The nanobody covered a mostly helical surface of the nitrogen fixation protein NifW from Alteromonadales, where hydrophobic side chains lay beside a short loop and several charged residues.

Target sequence: MSGLTIEQQLAEMKSVEELMLFFDISCESDFIKQHGSALIKRFSGNILIKKPIDWFDYRRCLKNAYCRIQRSLLPAGQRSACRGCTSCERR

Starting nanobody: QVQLQESGGGLVQAGGSLKLSCTASGLPIIVLRMGWFRQIARKKREFVASIQVVDGSANYLDSVKGRFIISRDDAKNTLYLQMNSLKPEDTAVYYCAASVSPLPSRYAERYNYWGQGTQVTVSS

Predicted complex (target, then binder):
């Protein structure tokens, strides 16, 4: 086990799939294909604002970015009619 | 393989202009900041300018503010430094750099990837 910092580990990641796996966030490959760039942009913005320190802080930044995009993809009627429509809104 | 390749250096008279380019390939998926540093022989690399990838906000060394403009072309994955009103003091090897760190920094050690440098020489 190397003594790499979280920043050093991030520097080794070449894909959105590696990033989601590293932070233990389940994600469909179709989502990554269609929204990966937007996800990275939001994640990067969250990192710059929140200045995360550890794995949990970084994960929160990424999960929040993911959930925000998922919410934006739901039809307005479905969002209002669906109890617990996105798990991200409960956390 | 991460590769940063600078170009656009050369010899120019004082008061002249140069535009440096840095083409990037193989960068990690999360790069938060890119920047330019310069080095005069036997001295530490000096911060020149940086740009945040997300929003394009820039920071400059005080002595180059108003003369140098950092910019980035997302589509070409290329970083630029427009250098105007050049002075002999600007003579140095200029390095392109990229960082995954969320903390803004003018310190070279916060940057993870570096180019090989391009020489800029400003004659009087």
């Amino acid at each position: 086990m190397s003594g790499l910092t979280i920043e050093q580990q991030l520097a080794e990641m070449k894909s959105v799939e590696e990033l989601m796996l590293f932070f233990d966030i389940s994600c469909e490959s179709d989502f990554i294909k269609q929204h990966g760039s937007a996800l990275i942009k939001r994640f990067s913005g969250n990192i710059l604002i929140k200045k995360p320190i550890d794995w949990f802080d970084y994960r929160r930044c990424l999960k929040n970015a993911y959930c925000r995009i998922q919410r934006s993809l739901l039809p307005a009627g479905q969002r209002s009619a669906c109890r617990g429509c996105t798990s991200c809104e409960r956390r | 393989q991460v590769q940063l390749q600078e170009s656009g250096g050369g010899l120019v008279q004082a008061g002249g202009s140069l535009k440096l380019s840095c083409t990037a390939s193989g960068l990690p998926i999360i790069v938060l900041r890119m920047g330019w540093f310069r080095q005069i022989a036997r001295k530490k690399r000096e911060f020149v300018a940086s740009i945040q990838v997300v929003d394009g906000s820039a920071n400059y060394l005080d002595s180059v503010k108003g003369r140098f403009i950092i910019s980035r072309d997302d589509a070409k994955n290329t970083l630029y430094l427009q250098m105007n009103s050049l002075k002999p003091e600007d003579t140095a090897v200029y390095y392109c750099a990229a960082s995954v760190s969320p903390l803004p920094s003018r310190y070279a050690e916060r940057y993870n990837y570096w180019g090989q440098g391009t020489q800029v020489t400003v004659s009087s």

Positions are counted sequentially along each chain, with no antibody numbering scheme. All structures and outcomes here were predicted by computation, and none was measured.

The nanobody's CDR1 loop ran along target residues M13 to V16 and reached L19, I40, F43, S44, I47 and L48. CDR2 also met target L48, while CDR3 spanned from target E7 and A11 to K51. Every mutation was made in the nanobody, and each mutant was compared with the baseline, the best design up to that point.

## Mutant 1: CDR1 and CDR2

The mutations were L to W at position 27, I to M at 30 and Q to F at 52. L27 had grazed target K14, I30 had rested against L19, I40 and F43, and Q52 against L48. The mutant underperformed badly in silico and had no dependable pose. Added bulk may have crowded the interface, but no single mutation could be blamed.

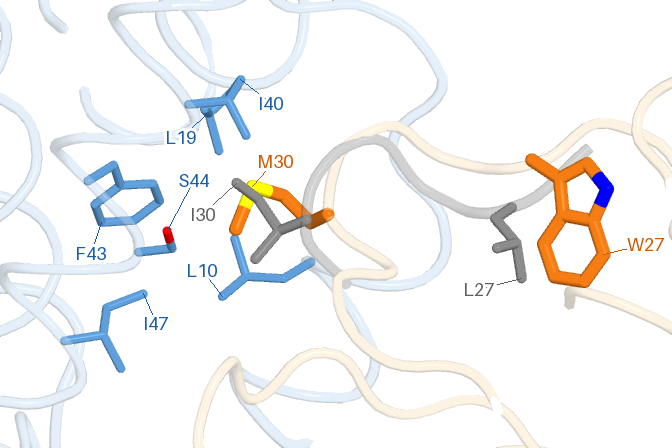
I to M at 30 and L to W at 27 near target L19, I40 and F43, with old side chains gray, new ones orange and target residues blue. These views use one predicted model apiece and draw its polar contacts as dashes; the description keeps to bonds found in a majority of the models.

## Mutant 2: the CDR1 proline

P to I at position 28 replaced a ring that lay against target A11. In silico, this underperformed the baseline, and the nanobody could not be placed reliably. Isoleucine is also hydrophobic, so proline's compact shape or its restraint on the backbone may have been what mattered.

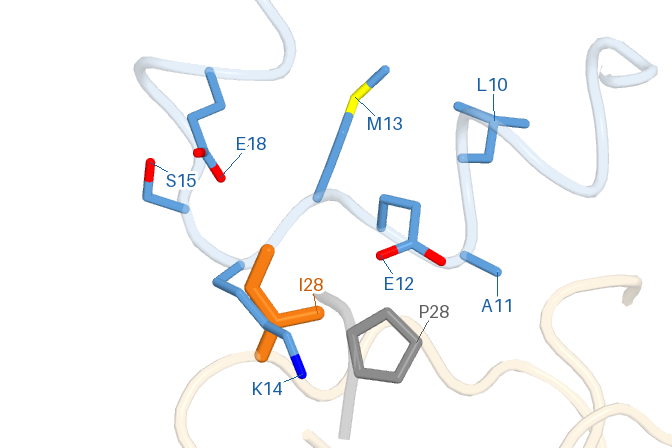
P to I at 28, overlaid on the baseline pose beside target A11.

## Mutant 3: a polar residue at 28

P to N at position 28 put an amide at the same contact with target A11. The mutant underperformed in silico, with its placement uncertain. Since both a hydrophobic and a polar replacement had fared poorly, the proline ring itself probably helped shape CDR1.

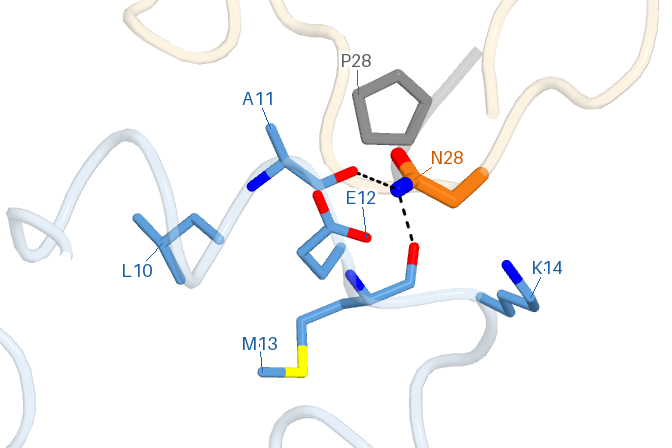
P to N at 28 beside target A11 and M13.

## Mutant 4: a polar residue at 29

Next came I to N at position 29. I29 had formed a backbone-to-backbone hydrogen bond with target M13, while nestling among M13, S15, V16 and I40. The mutant underperformed by a wide margin in silico, and no convincing complex emerged. Asparagine retains the same backbone groups, so the likely cost was a polar side chain in a largely hydrophobic niche.

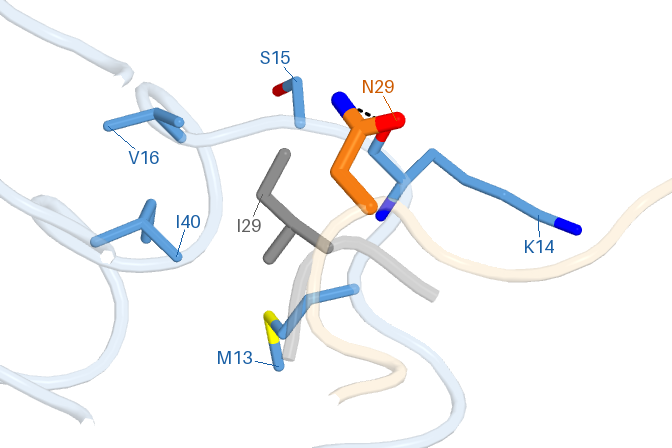
I to N at 29 among target M13, V16 and I40.

## Mutant 5: positions 27 and 30

L to Q at position 27 accompanied I to R at 30. The leucine had only brushed target K14, whereas the isoleucine had sat on L19, I40 and F43. This pair heavily underperformed in silico, leaving the pose unresolved. A charge on that hydrophobic patch was a plausible cause, though it was not tested alone.

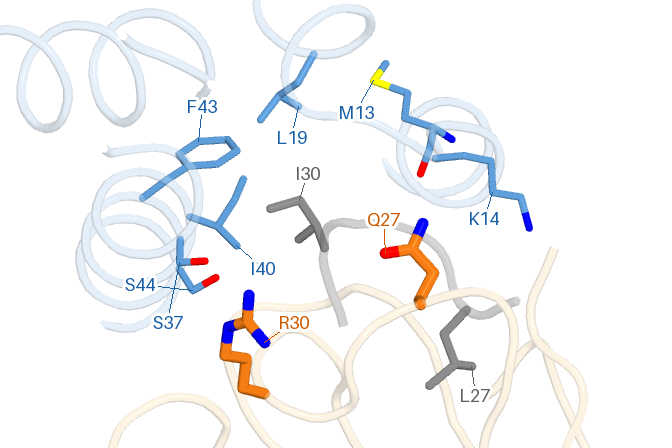
L to Q at 27 and I to R at 30, overlaid on the baseline pose near target K14, L19 and F43.

## Mutant 6: CDR3

This mutant combined V to L at position 100, S to A at 101 and N to E at 112. V100 had touched target E7 and A11, S101 had hydrogen-bonded to E7, and N112 had skimmed A11. It fell far behind, underperforming in silico without a trustworthy pose. Extra bulk, the missing hydroxyl or a new acid near this acidic target helix could each have contributed.

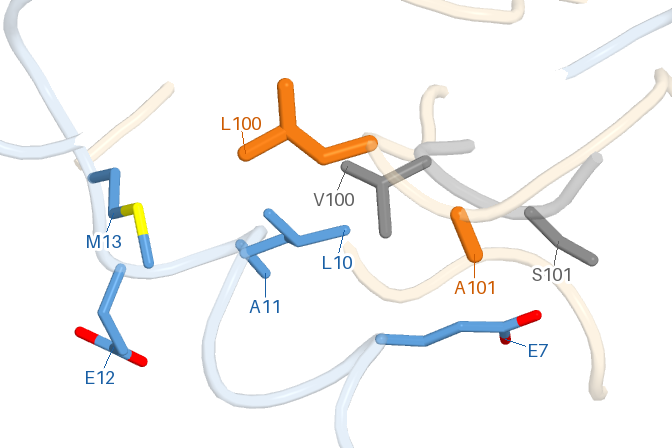
V to L at 100 and S to A at 101, overlaid on the baseline pose near target E7 and A11.

## Mutant 7: positions 26 and 54

G to P at position 26 was paired with V to S at 54. The glycine backbone had hydrogen-bonded to target K14, and the valine had covered S44, G45 and L48. The combination underperformed in silico and gave no clear binding arrangement. Proline may have strained CDR1, or serine may have offered too little hydrophobic surface.

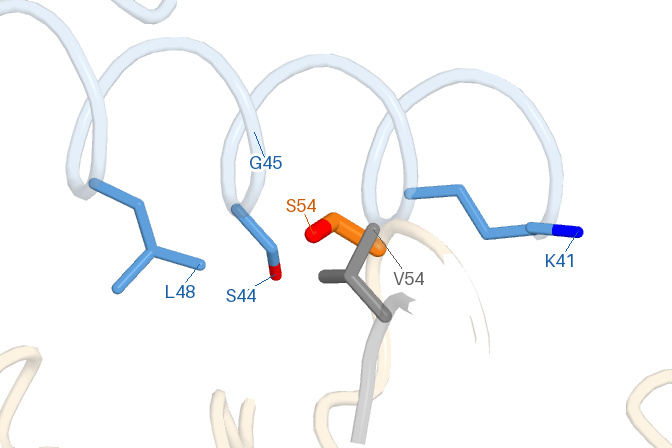
V to S at 54 facing target S44, G45 and L48.

## Mutant 8: an aromatic at 29

I to W at position 29 enlarged the side chain lying among target M13, S15, V16 and I40. It underperformed in silico, and its pose was doubtful. Hydrophobicity alone appeared insufficient, perhaps because the indole was too large to let the backbone pair with target M13.

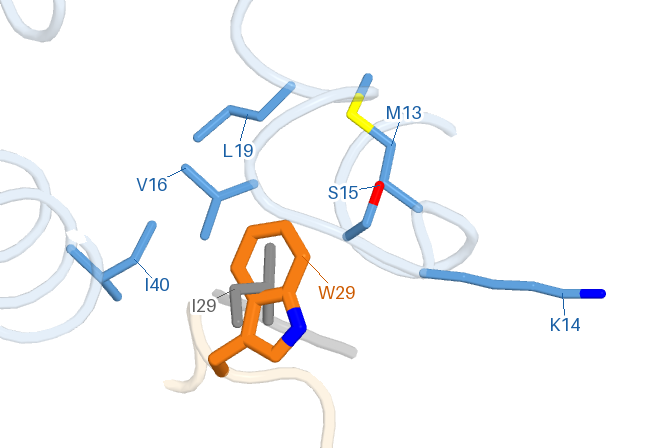
I to W at 29 near target M13, V16 and I40.

## Mutant 9: the isoleucine pair

I to Q at position 29 and I to S at 30 replaced neighbours that together had covered target M13, S15, V16, L19, I40 and F43. In silico the mutant underperformed severely, with no credible placement. Two polar groups probably suited this hydrophobic surface poorly, although their effects could not be separated.

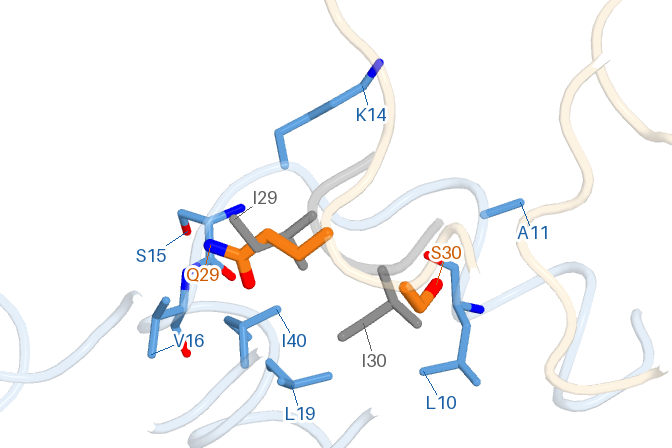
I to Q at 29 and I to S at 30, overlaid on the baseline pose near target V16, L19 and I40.

## Mutant 10: position 32

L to N at position 32 altered a side chain that leaned on target S44, I47 and L48. The result underperformed in silico and lacked a reliable pose. Asparagine is roughly leucine-shaped, which suggested that this face of the helix needed nonpolar character as well as fit.

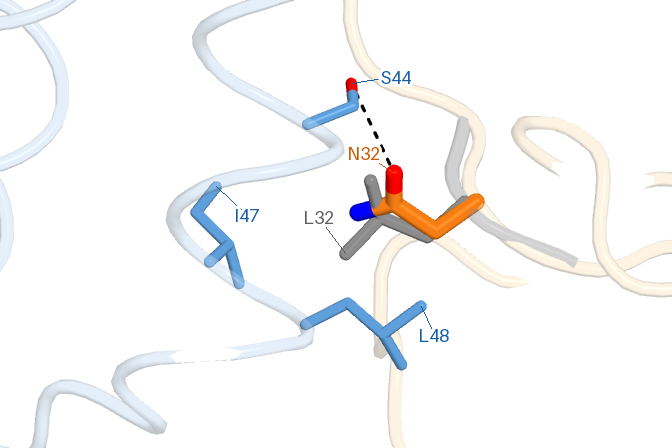
L to N at 32 against target S44, I47 and L48.

## Mutant 11: CDR1 and CDR3

R to Y at position 33 came with S to D at 101. R33 had made glancing contact with target L48, and S101 had hydrogen-bonded to E7. This mutant outperformed the baseline in silico, and both mutations were carried forward. Y33 now lay against target L48, while D101 had no persistent target contact. An aromatic ring on a leucine was a plausible gain, but neither mutation was isolated. The serine's hydrogen bond was apparently dispensable in this combination.

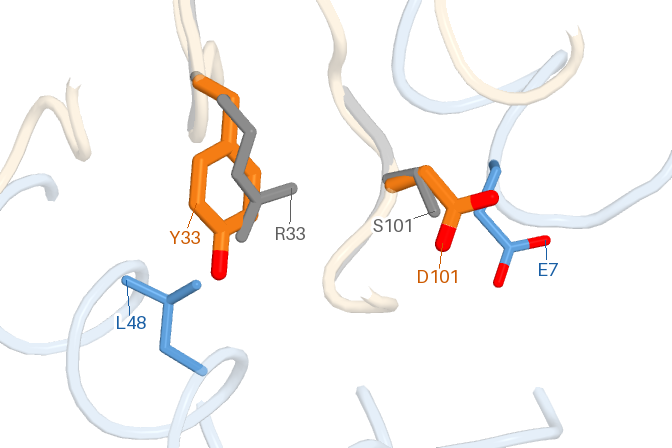
R to Y at 33 and S to D at 101, with target L48 and E7.

## Mutant 12: valine at 29

I to V at position 29 removed one carbon from the residue that paired with the backbone of target M13 and touched M13, S15, V16 and I40. It outperformed in silico and became the baseline. V29 kept the hydrogen bond and its contacts with target M13, S15 and I40, exchanging V16 for K14. Alongside the asparagine and tryptophan results, this suggested a tight niche suited to a small, branched, hydrophobic residue.

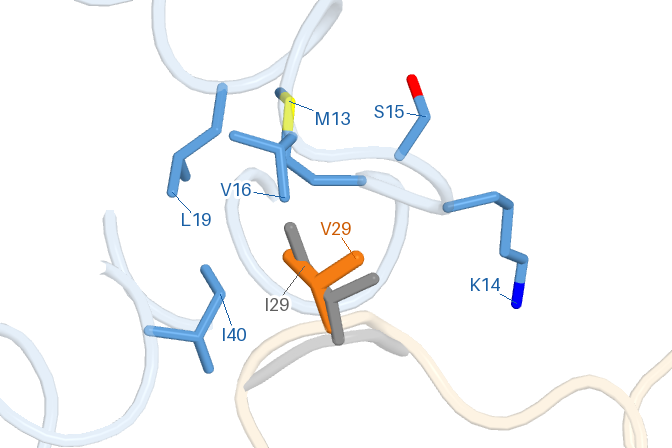
I to V at 29 among target M13, K14, S15 and I40.

## Mutant 13: glycine and prolines

The mutations were G to R at position 26, P to Y at 28 and P to G at 102. The original residues had met target K14 through the backbone, A11 and I47, respectively. The mutant greatly underperformed in silico, and its position on the target was unsettled. Losing two prolines may have loosened both loops, and arginine added positive charge near target K14.

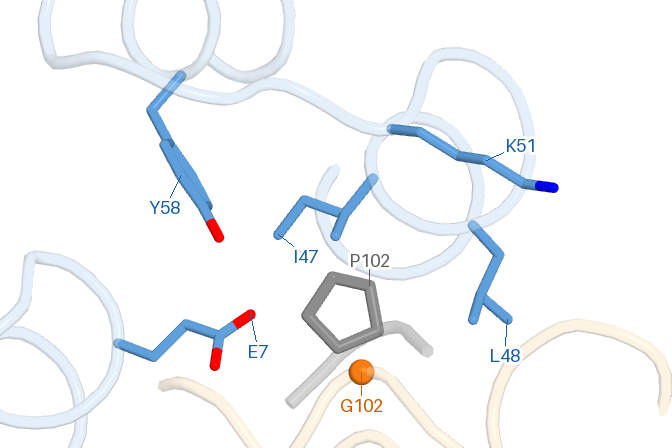
P to G at 102 near target I47, L48 and K51.

## Mutant 14: positions 28 and 32

P to I at position 28 was combined with L to Y at 32. P28 had contacted target A11, and L32 had contacted S44, I47 and L48. In silico, the pair underperformed by a large margin and yielded no firm pose. The isoleucine had already been unfavorable alone on an earlier baseline, so any further cost from tyrosine's bulk remained uncertain.

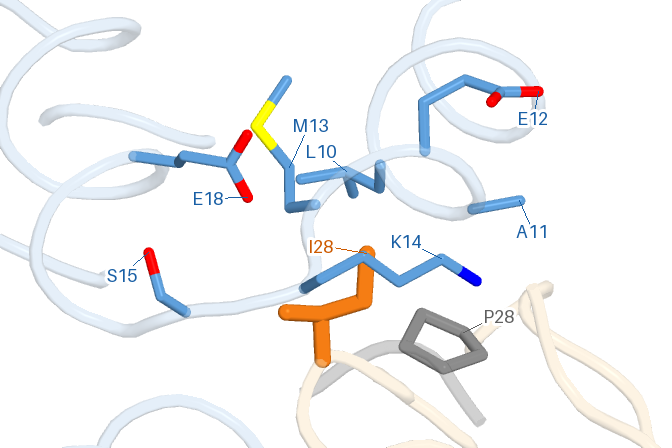
P to I at 28, overlaid on the baseline pose beside target A11 and M13.

## Mutant 15: positions 30, 103 and 104

I to V at position 30 joined L to R at 103 and P to A at 104. In this baseline, I30 touched target I40 and F43, L103 lay along K51, and P104 grazed K51. The mutant outperformed in silico, and all three mutations were kept.

V30 sat on target L19 and F43, and A104 had no lasting contact. R103 still lay along target K51 and added hydrogen bonds to the backbone of K51 and P52. Elsewhere, binder P102 shifted from target I47 to L48, D101 came against the like-charged E7, V29 left K14 and V54 left G45. Arginine's reach to backbone carbonyls offered a likely explanation, but the three mutations shared the credit.

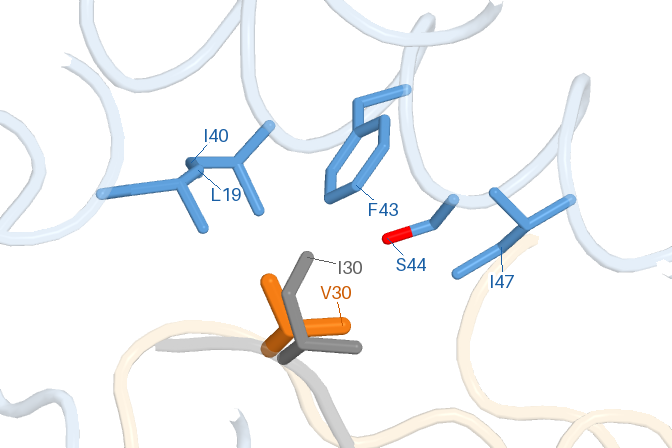
I to V at 30 near target L19, I40 and F43.

## Mutant 16: positions 28, 29 and 101

This mutant carried P to Y at position 28, V to P at 29 and D to V at 101. P28 had touched target A11, V29 had paired with M13 and touched S15 and I40, and D101 had abutted E7. It underperformed sharply in silico, with no well-defined complex. Proline cannot donate a backbone hydrogen bond and may have disrupted the pairing with target M13. Any relief from separating the two acids was masked.

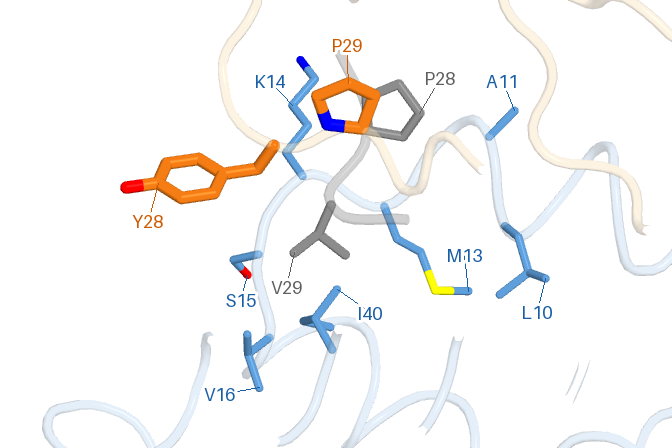
P to Y at 28 and V to P at 29, overlaid on the baseline pose near target A11, M13 and I40.

## Mutant 17: CDR2 and CDR3

The mutations were Q to T at position 52, S to A at 57 and R to K at 110. Of the old residues, only Q52 had a consistent contact, with target L48. The mutant roughly matched the baseline in silico and was not adopted. T52 still touched target L48, though binder V54 no longer did. A57 and K110 stayed clear of the target, which probably limited their effect.

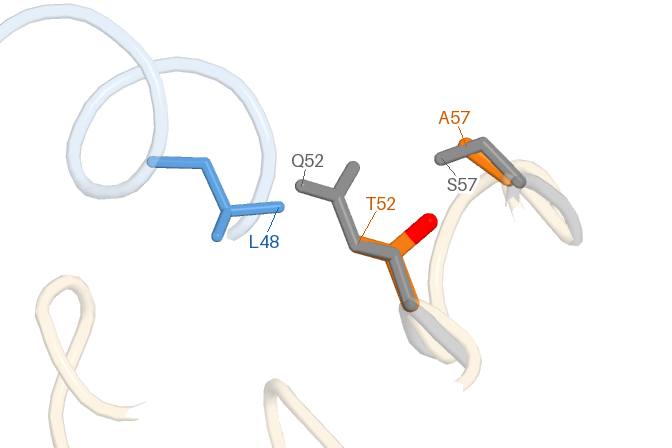
Q to T at 52 and S to A at 57, with target L48.

## Mutant 18: positions 58, 107 and 108

A to T at position 58, Y to R at 107 and A to P at 108 replaced residues without regular target contacts. In silico the mutant performed about level with the baseline, which stayed in place. The new side chains also failed to engage the target, consistent with the small effect.

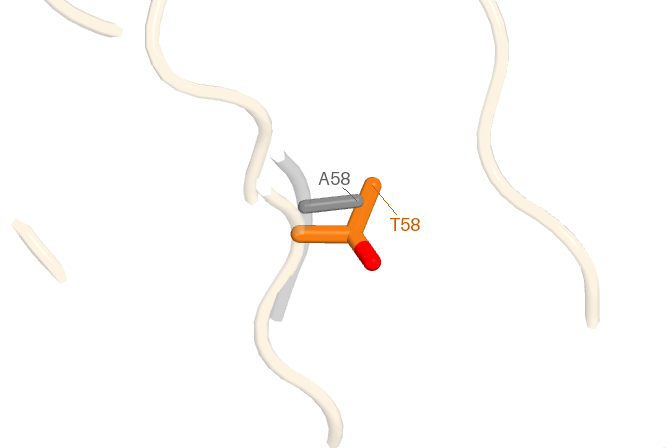
A to T at 58, with no target residue close enough to draw.

## What the predictions favor

Mutant 15 was the best design overall. It had a confidently predicted interface and far outperformed the starting nanobody in silico, carrying V29, V30, Y33, D101, R103 and A104.

Final nanobody: QVQLQESGGGLVQAGGSLKLSCTASGLPVVVLYMGWFRQIARKKREFVASIQVVDGSANYLDSVKGRFIISRDDAKNTLYLQMNSLKPEDTAVYYCAASVDPRASRYAERYNYWGQGTQVTVSS

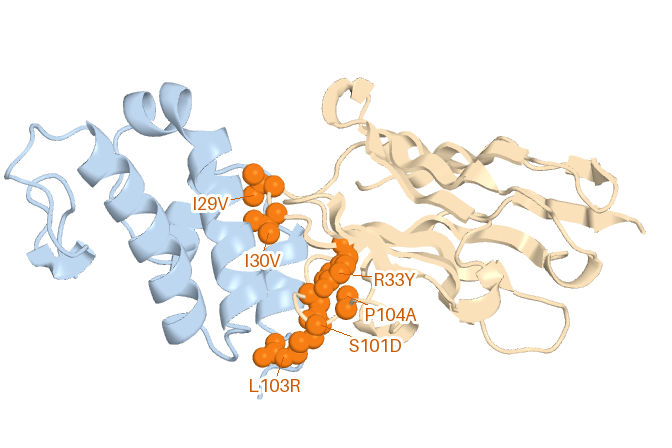
The whole final complex, with the target pale blue, the nanobody pale orange and side chains that differ from the start as orange spheres.

The predictions favor an interface centred on CDR1. Single mutations supported proline at binder position 28 against target A11, valine at 29 with its backbone paired to M13, and leucine at 32 on S44, I47 and L48. Combined mutations lent weaker support to valine at 30 on target L19 and F43, tyrosine at 33 on L48, and arginine at 103 reaching the backbone of K51 and P52.

The best model also retained binder Q52, V54 and P102 around target L48, and V100 and Y113 at A11, with Y113 hydrogen-bonded to its backbone. Binder D101 beside target E7 was tolerated, but never shown to help.

The predictions argue against replacing binder P28, placing polar or bulky residues at 29, or making 32 polar. Polar or charged residues at 30 also look risky, though they were tried only in combination. Changes away from the contact surface made little predicted difference.